# Shaping a minibinder against RsfS

The starting design is a 77-residue minibinder with three helices, set against the bacterial ribosomal silencing factor RsfS. All structures and binding outcomes here come from computation, not from measurement.

Target sequence: MKTLDIVETIYFGLLERKAEDITILDVSKVSSVADYFVLAHTNSERGVRALADSILKELKDELSIRIRVEGLSDGDWIVLDLGDILIHIFHRKTRAYFQLESLWEDASIIHIGE

Starting design: MEKLEEKYIQLYRVLAPHLTEEKIERIFEKGLERFKEEFKDEDEDGGVTEEEYQKFERALERIFKRFERKAKEKEQQ

This is the structural model for those sequences.
């Protein structure tokens, strides 16, 4: 399965779970930590944890890959690390504060379903 | 607040090594202005409680250590 096919699976999984402002950044030319960032947020700490738990279970069931998780007990910023893809699940306020995607103002934003 | 900004810049240097520290600082400052505008009406303090600040700092430290390690692993490939 190609990396972009996995990114697409993540995108629709987040969309089904009503994650907000799902954004996909191709960072492969500028970042040393991954090829793609997938960012999304929800509006409560409990919602962030629930979204991360739910999508983590789906990805583990569908993809036989190792997934590392940071911040799962917190509802502020959870990272699911799939190797070449990093999924960032934020509380809305935390996302606005850190503005991770601003580092790539000119970055290649990938649009799914357009 | 100043400690959090320094750690924030350090994280962004790991994530985006093509940017200078000065550029990252300007990006952060512009973003903070937008943040304050967006959240100015949620409470009278402009949106970040002491508890939230501490949560941001803990989250940032955890994520920074993870990404620093990951960046070193990628260099060895």
């Amino acid at each position: 399965m190609k990396t972009l096919d996995i990114v697409e699976t993540i995108y629709f999984g987040l969309l089904e779970r009503k994650a907000e402002d799902i954004t996909i950044l191709d960072v492969s030319k500028v970042s040393s930590v991954a090829d793609y960032f997938v960012l999304a947020h929800t509006n409560s700490e409990r919602g962030v944890r629930a979204l991360a738990d739910s999508i983590l279970k789906e990805l583990k069931d569908e993809l036989s890959i190792r997934i590392r998780v940071e911040g799962l007990s917190d509802g502020d910023w959870i990272v699911l690390d799939l190797g070449d893809i990093l999924i960032h699940i934020f509380h809305r306020k935390t996302r606005a504060y850190f503005q991770l995607e601003s580092l790539w103002e000119d970055a290649s934003i990938i649009h799914i379903g357009e | 607040m100043e400690k959090l900004e320094e750690k924030y810049i350090q994280l962004y240097r790991v994530l985006a090594p093509h940017l200078t520290e000065e550029k990252i600082e300007r990006i952060f400052e512009k973003g903070l202005e937008r943040f304050k505008e967006e959240f100015k009406d949620e409470d009278e303090d402009g949106g970040v409680t002491e508890e939230e600040y501490q949560k941001f700092e803990r989250a940032l430290e955890r994520i920074f250590k993870r990404f620093e390690r990951k960046a070193k692993e990628k260099e060895q490939q």

The binder's first helix reaches from target Y97 and F98 to the loop around target S31. Its second runs past target R92, K93 and L103. Its third crosses the strands carrying target W77, V79 and D81. Each round makes substitutions in the working design, the best so far, and is judged against it.

## Round 1: F to Y at positions 35 and 56, R to V at position 62

Predicted binding after these substitutions is about unchanged, so none is kept. Both tyrosines keep the contacts of the phenylalanines they replace, including target Y97, and their hydroxyls find no partner on the target. V62 gives up a salt bridge to target D74 and touches target E70 instead.

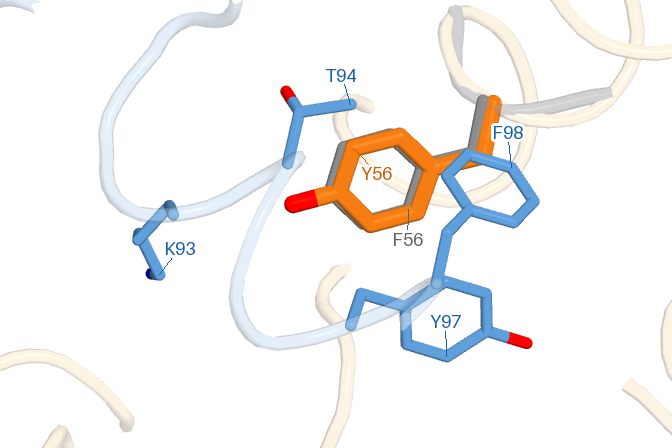
F to Y at position 56 beside target K93, T94, Y97 and F98, with the old side chain gray, the new one orange and target residues blue. In every panel, a dashed line is a polar contact in that particular model; the discussion ignores those that don't recur across predictions.

## Round 2: Y to F at position 8, K to R at positions 55 and 74

The modelled binder performs like the working design, which stays. Without a hydroxyl, F8 loses the hydrogen bond to the backbone of target F98. On the third helix, R55 adds a salt bridge to target D76, and R74 reaches target D35 and D84. Gains and losses may cancel, or each may be small.

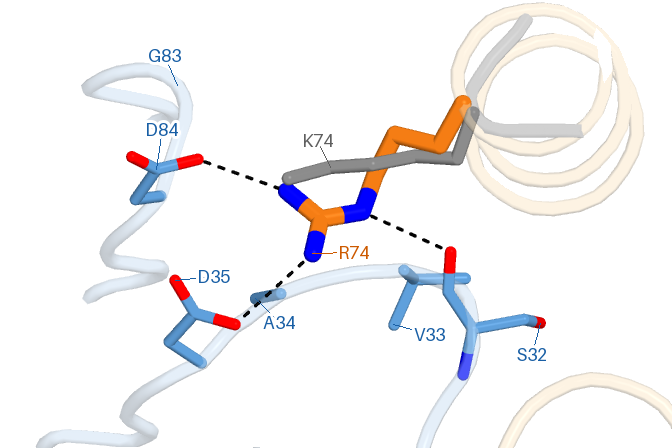
K to R at position 74, with target S32, D35 and D84.

## Round 3: E to A at position 52, F to R at position 56, L to Y at position 60

The predicted interface is likely worse, and the set is dropped. No reliable pose emerges, so the new contacts are unknown. Previously, binder E52 paired with target K93, while F56 and L60 lay against target F98. Putting a charge into that aromatic patch is one plausible cause.

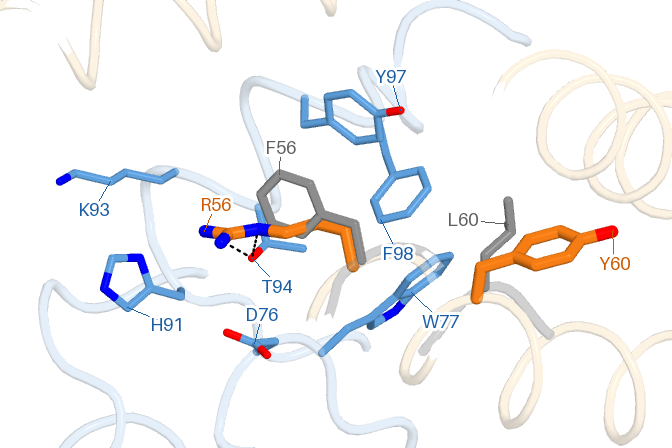
F to R at position 56 and L to Y at position 60, near target Y97 and F98.

## Round 4: F to N at position 39

Binding is predicted to stay roughly level, and F39 remains. Its ring, on the second helix, rests on target K93 and A96. Asparagine loses A96 but hydrogen-bonds to K93, suggesting that this position does not need a large hydrophobic group.

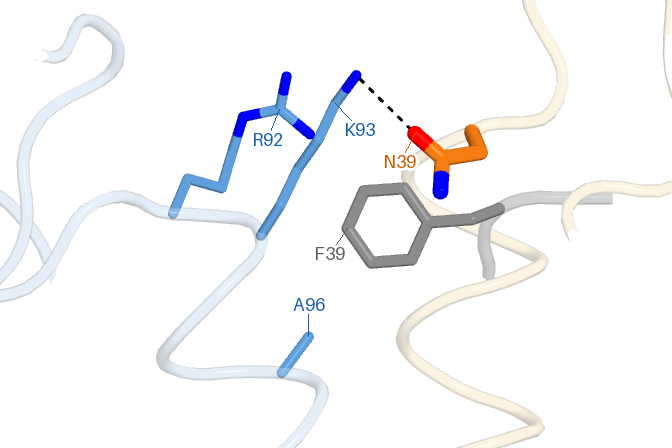
F to N at position 39, with target R92, K93 and A96.

## Round 5: I to M at position 63

This binder is predicted to outperform the working design and replaces it. Methionine keeps isoleucine's contacts with target W77 and V79 and also reaches target E70. A longer, unbranched side chain probably settles more easily across these strands.

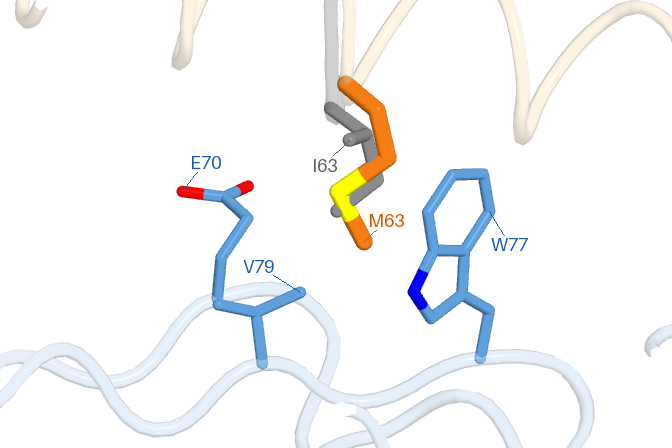
I to M at position 63, with target E70, W77 and V79.

## Round 6: Y to H at position 8, L to P at position 15, R to L at position 66

The modelled interface is far worse, and all three are discarded. H8 loses its hold on target F98, and L66 cannot keep the salt bridge to target D81. At the end of the first helix, P15 loses a backbone hydrogen bond to target S31 and packing against target V33 and L103. Proline is rigid and has no backbone NH, which makes it a suspect, though it is not tested alone.

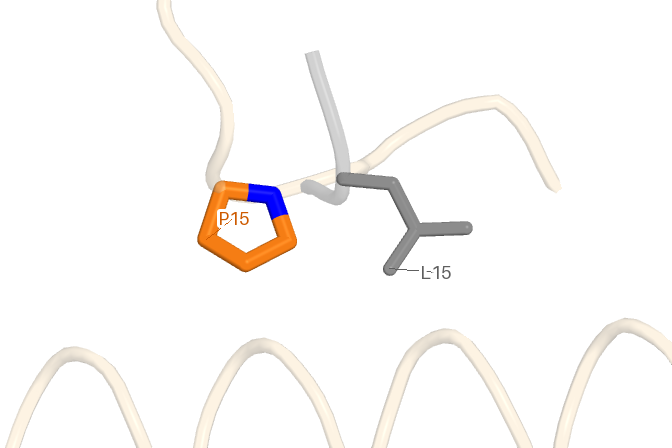
L to P at position 15, with the old binder laid onto the new pose and no target residue close enough to draw.

## Round 7: R to Y at position 66

Predicted binding improves, and Y66 joins the working design. Arginine paired with target D81 but sat close to the positive charge of target R68. Tyrosine hydrogen-bonds to D81 and packs against it and target E70. It plausibly keeps the useful interaction without the repulsion, although binder K70 now lies near target R68.

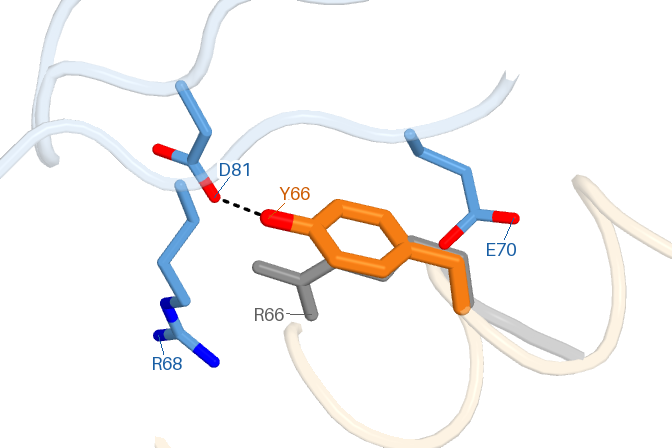
R to Y at position 66, with target R68, E70 and D81.

## Round 8: Y to N at position 8, F to K at position 39, K to R at position 74

In the model, this binder beats the working design, so all three carry forward. N8 shifts from target F98 to a hydrogen bond with target Y97, while K39 only grazes target K93. R74 keeps a salt bridge to target D84, adds one to target D35 and bonds to the backbone of target S32. That network suits arginine's broad charged tip, but it also appeared in round 2 with no net gain, so R74 cannot simply take the credit.

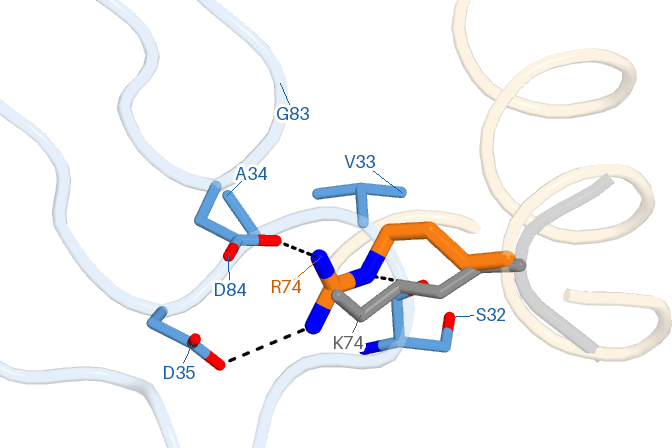
K to R at position 74, among target S32, V33, D35 and D84.

## Round 9: Y to P at position 66

The interface is predicted to be much worse, and Y66 stays. Proline touches only target E70, giving up target V79 and the hydrogen bond to target D81. It probably also strains the third helix, which carries many neighboring contacts.

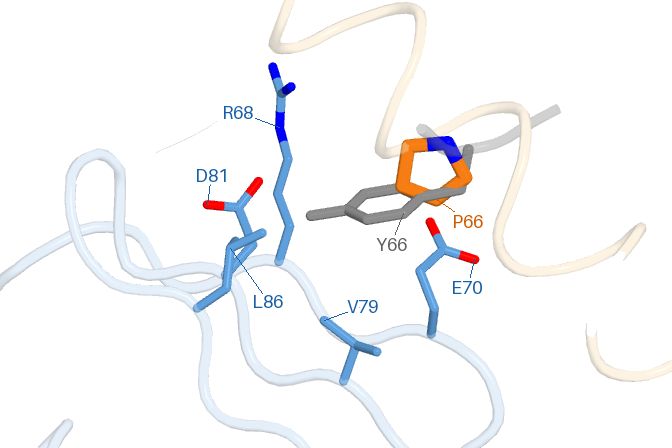
Y to P at position 66, with target E70, V79 and D81.

## Round 10: L to G at position 4, E to I at position 38, F to A at position 67

Computed binding falls, and the set is left behind. G4 no longer holds target Y97, and I38 stays against target R92 but loses the salt bridge. F67 had filled the space among target V33, W77, L86 and H88, whereas alanine only brushes V33. The lost packing is a reasonable explanation, though the three effects cannot be separated.

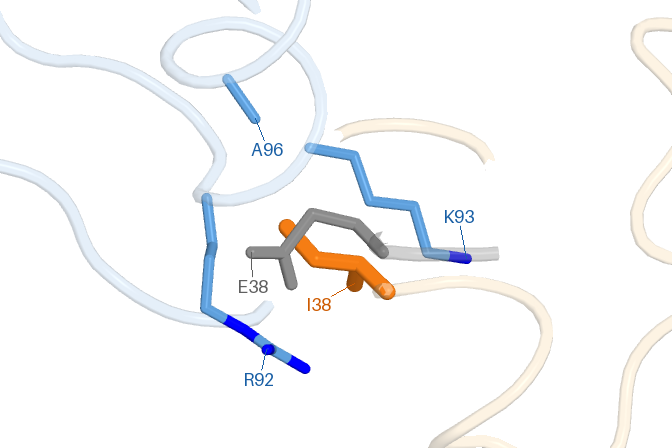
E to I at position 38, with target R92, K93 and A96.

## Round 11: L to A at position 19, I to V at position 27, E to A at position 38

This binder is expected to outperform the working design and takes its place. All three side chains shrink. A19 lets go of target L103, V27 still meets target S102 and L103, and A38 loses the salt bridge to target R92. Meanwhile, binder V14 and L15 regain backbone hydrogen bonds to target S32 and S31, lost in round 8. Less bulk may let the first helix reseat itself.

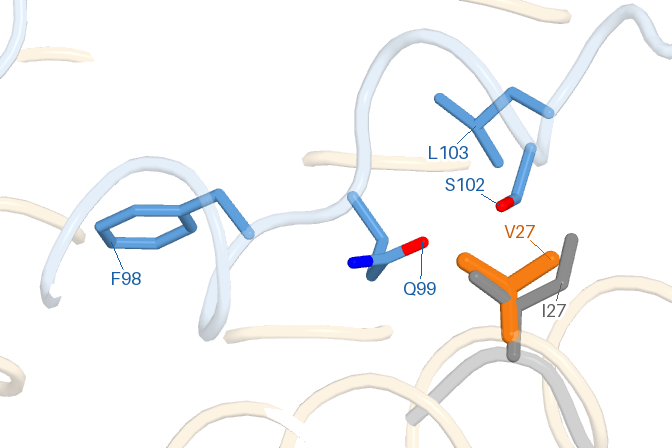
I to V at position 27, with target Q99, S102 and L103.

## Round 12: L to I at position 15

The predicted interface is about as good as before, so L15 remains. Isoleucine keeps target S31 and W104, trades target V33 and L103 for F37, and adds a backbone hydrogen bond with target S32. Either hydrophobic shape seems to fit.

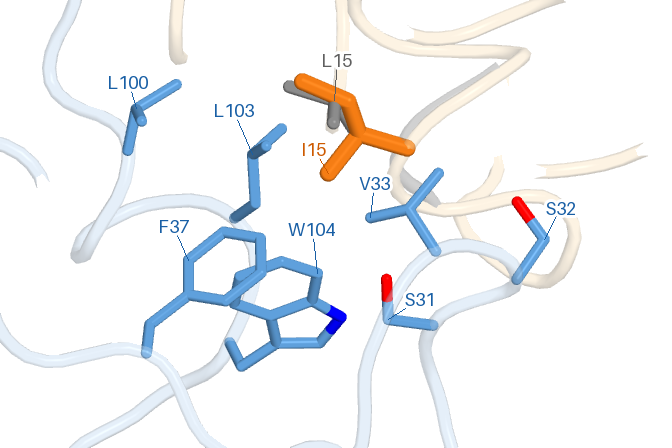
L to I at position 15, with target S31, S32, F37 and W104.

## Round 13: F to V at position 35

Binding is predicted to weaken, and F35 is retained. Its ring spans target K93 and Y97. Valine touches target A96 and Y97 but loses K93, as do binder A38 and the packing of binder E42. Since tyrosine kept the original contacts in round 1, a large ring seems to suit this stretch of target helix.

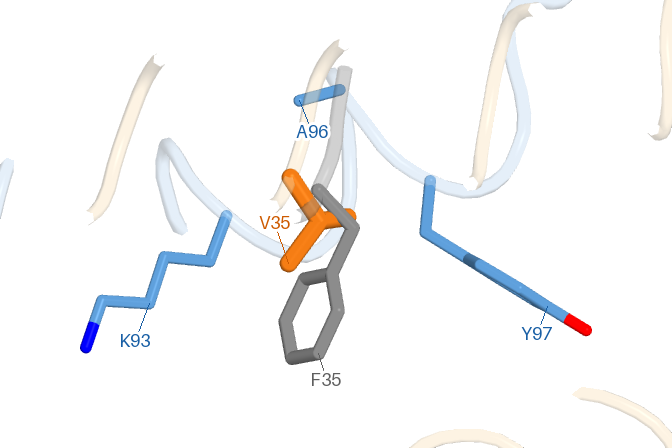
F to V at position 35, with target K93, A96 and Y97.

## Round 14: L to I at position 15, D to E at position 41, E to D at position 42, A to I at position 59

The modelled binder outperforms the working design, and all four are adopted. I15 repeats its round 12 contacts. On the second helix, the longer E41 gains a salt bridge to target R92, while D42 keeps those to target R92 and K93. On the third, I59 packs against target D76, W77 and F98, where alanine made little contact. I15 was neutral alone, so the gain probably involves the others.

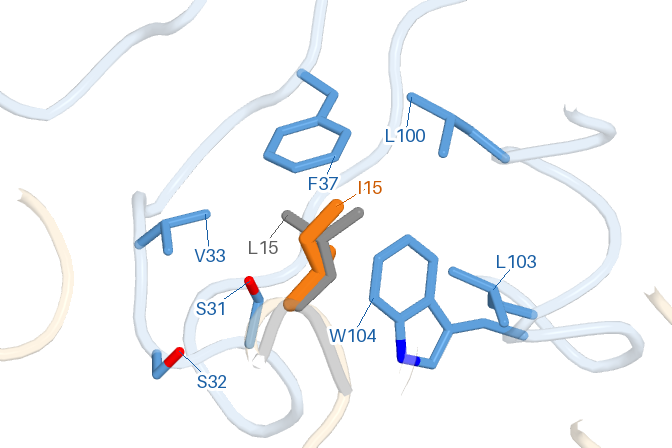
L to I at position 15, near target V33, F37, L103 and W104.

## Round 15: V to N at position 14, A to Y at position 16, R to W at position 74

The computed interface is likely worse, and nothing carries forward. N14 preserves the backbone bond to target S32, and Y16 adds contact with target V30. W74 covers target D35 and D84 but cannot form salt bridges with them. Leaving those acids unpaired may outweigh the extra packing.

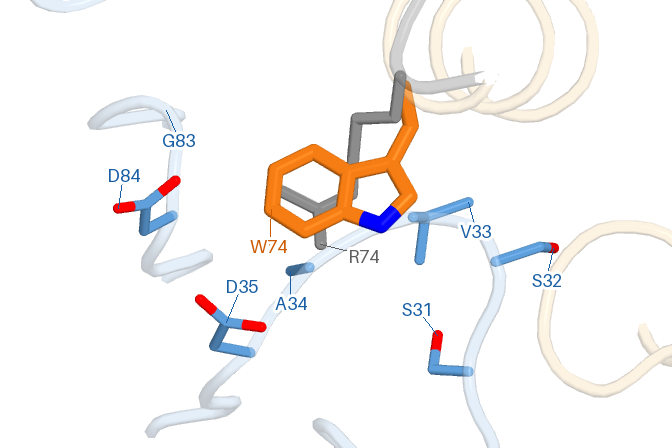
R to W at position 74, with target S32, D35 and D84.

## Round 16: I to R at position 15

Predicted binding drops sharply, so I15 stays. Arginine loses the bonds to target S31 and S32 and the packing on target F37 and W104. Binder L4, N8 and L11 lose contacts too. A charge in this hydrophobic pocket appears to dislodge the first helix.

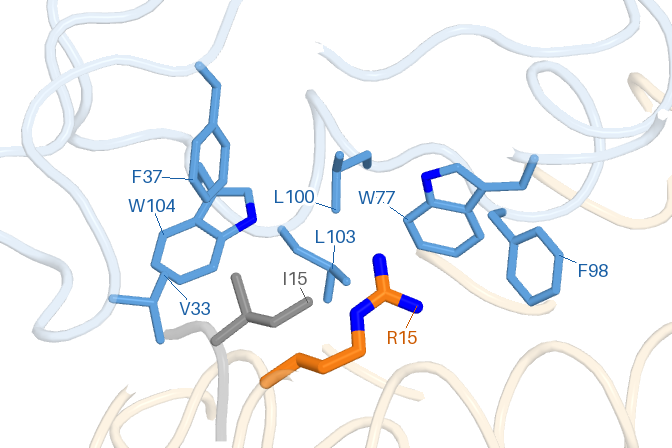
I to R at position 15, near target F37, W77, L103 and W104.

## Round 17: L to V at position 4, I to Y at position 59, R to M at position 74

The binder is predicted to underperform the working design, which stands. V4 scarcely reaches target Y97. Y59 bonds to the backbone of target D76 but leaves target W77 and F98. M74, like tryptophan before it, forfeits both salt bridges. Any of these losses could contribute.

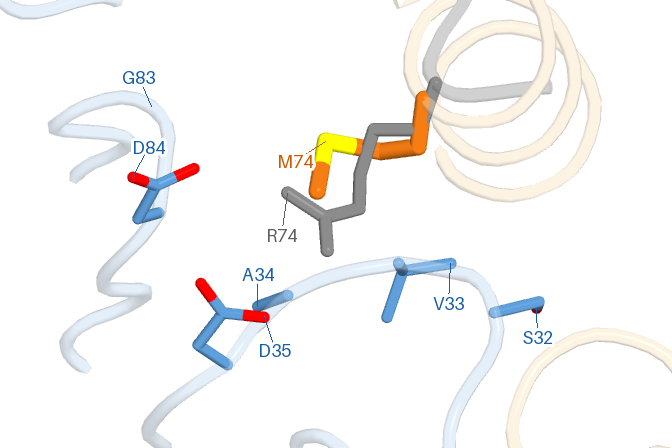
R to M at position 74, with target V33, A34, D35 and D84.

## Round 18: N to S at position 8

The modelled interface is essentially equal, and N8 is kept. Serine preserves the hydrogen bond to target Y97 while losing the packing against it, so a small polar residue appears sufficient here.

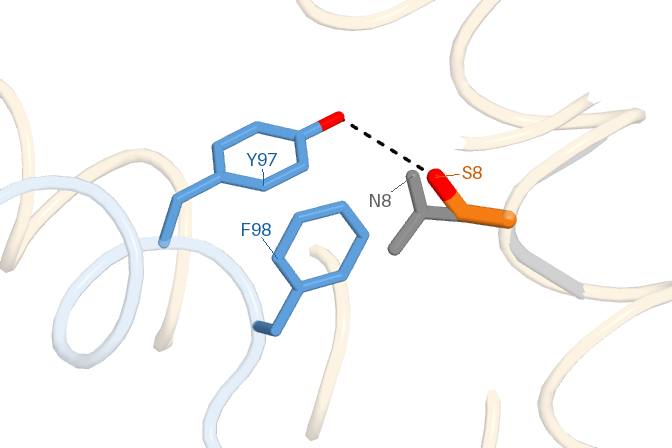
N to S at position 8, with target Y97 and F98.

## What this target wants

The best design is the one from round 14. It ranks far above the start in predicted binding, with a confidently modelled interface.

Final design: MEKLEEKNIQLYRVIAPHATEEKIERVFEKGLERFKEAKKEDDEDGGVTEEEYQKFERILERMFKYFERKAKEREQQ

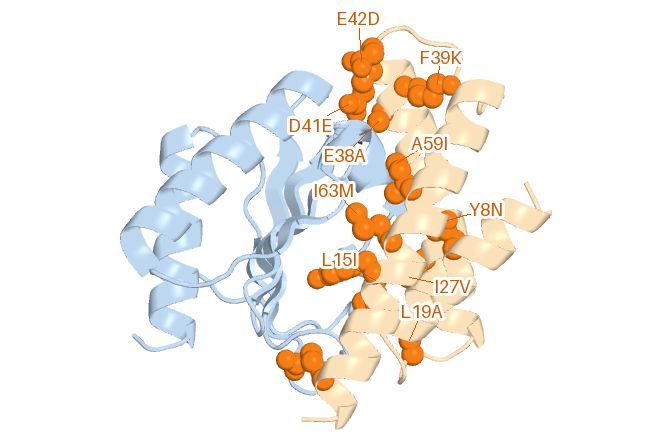
The final complex, with the target pale blue, the binder pale orange and side chains that differ from the start as orange spheres.

The clearest preferences come from single substitutions. The predictions favor L or I at binder position 15, in the pocket by target W104, and an aromatic ring at 35, against target K93 and Y97. They favor M at 63, across target W77 and V79, and Y at 66, bonding to target D81 without adding charge beside target R68.

Grouped substitutions give softer evidence. They favor keeping binder L4, F56, I59, L60 and F67 against the target's aromatic residues, acids at 41 and 42 facing target R92 and K93, and R at 74 between target D35 and D84. Binder positions 8 and 39 accept small polar residues, and 19, 27 and 38 can be trimmed together.

The predictions argue against a charge at binder position 15, proline at 66 and probably at 15, shrinking the rings at 35 and probably 67, and swapping the positive charge at 74 for hydrophobic bulk.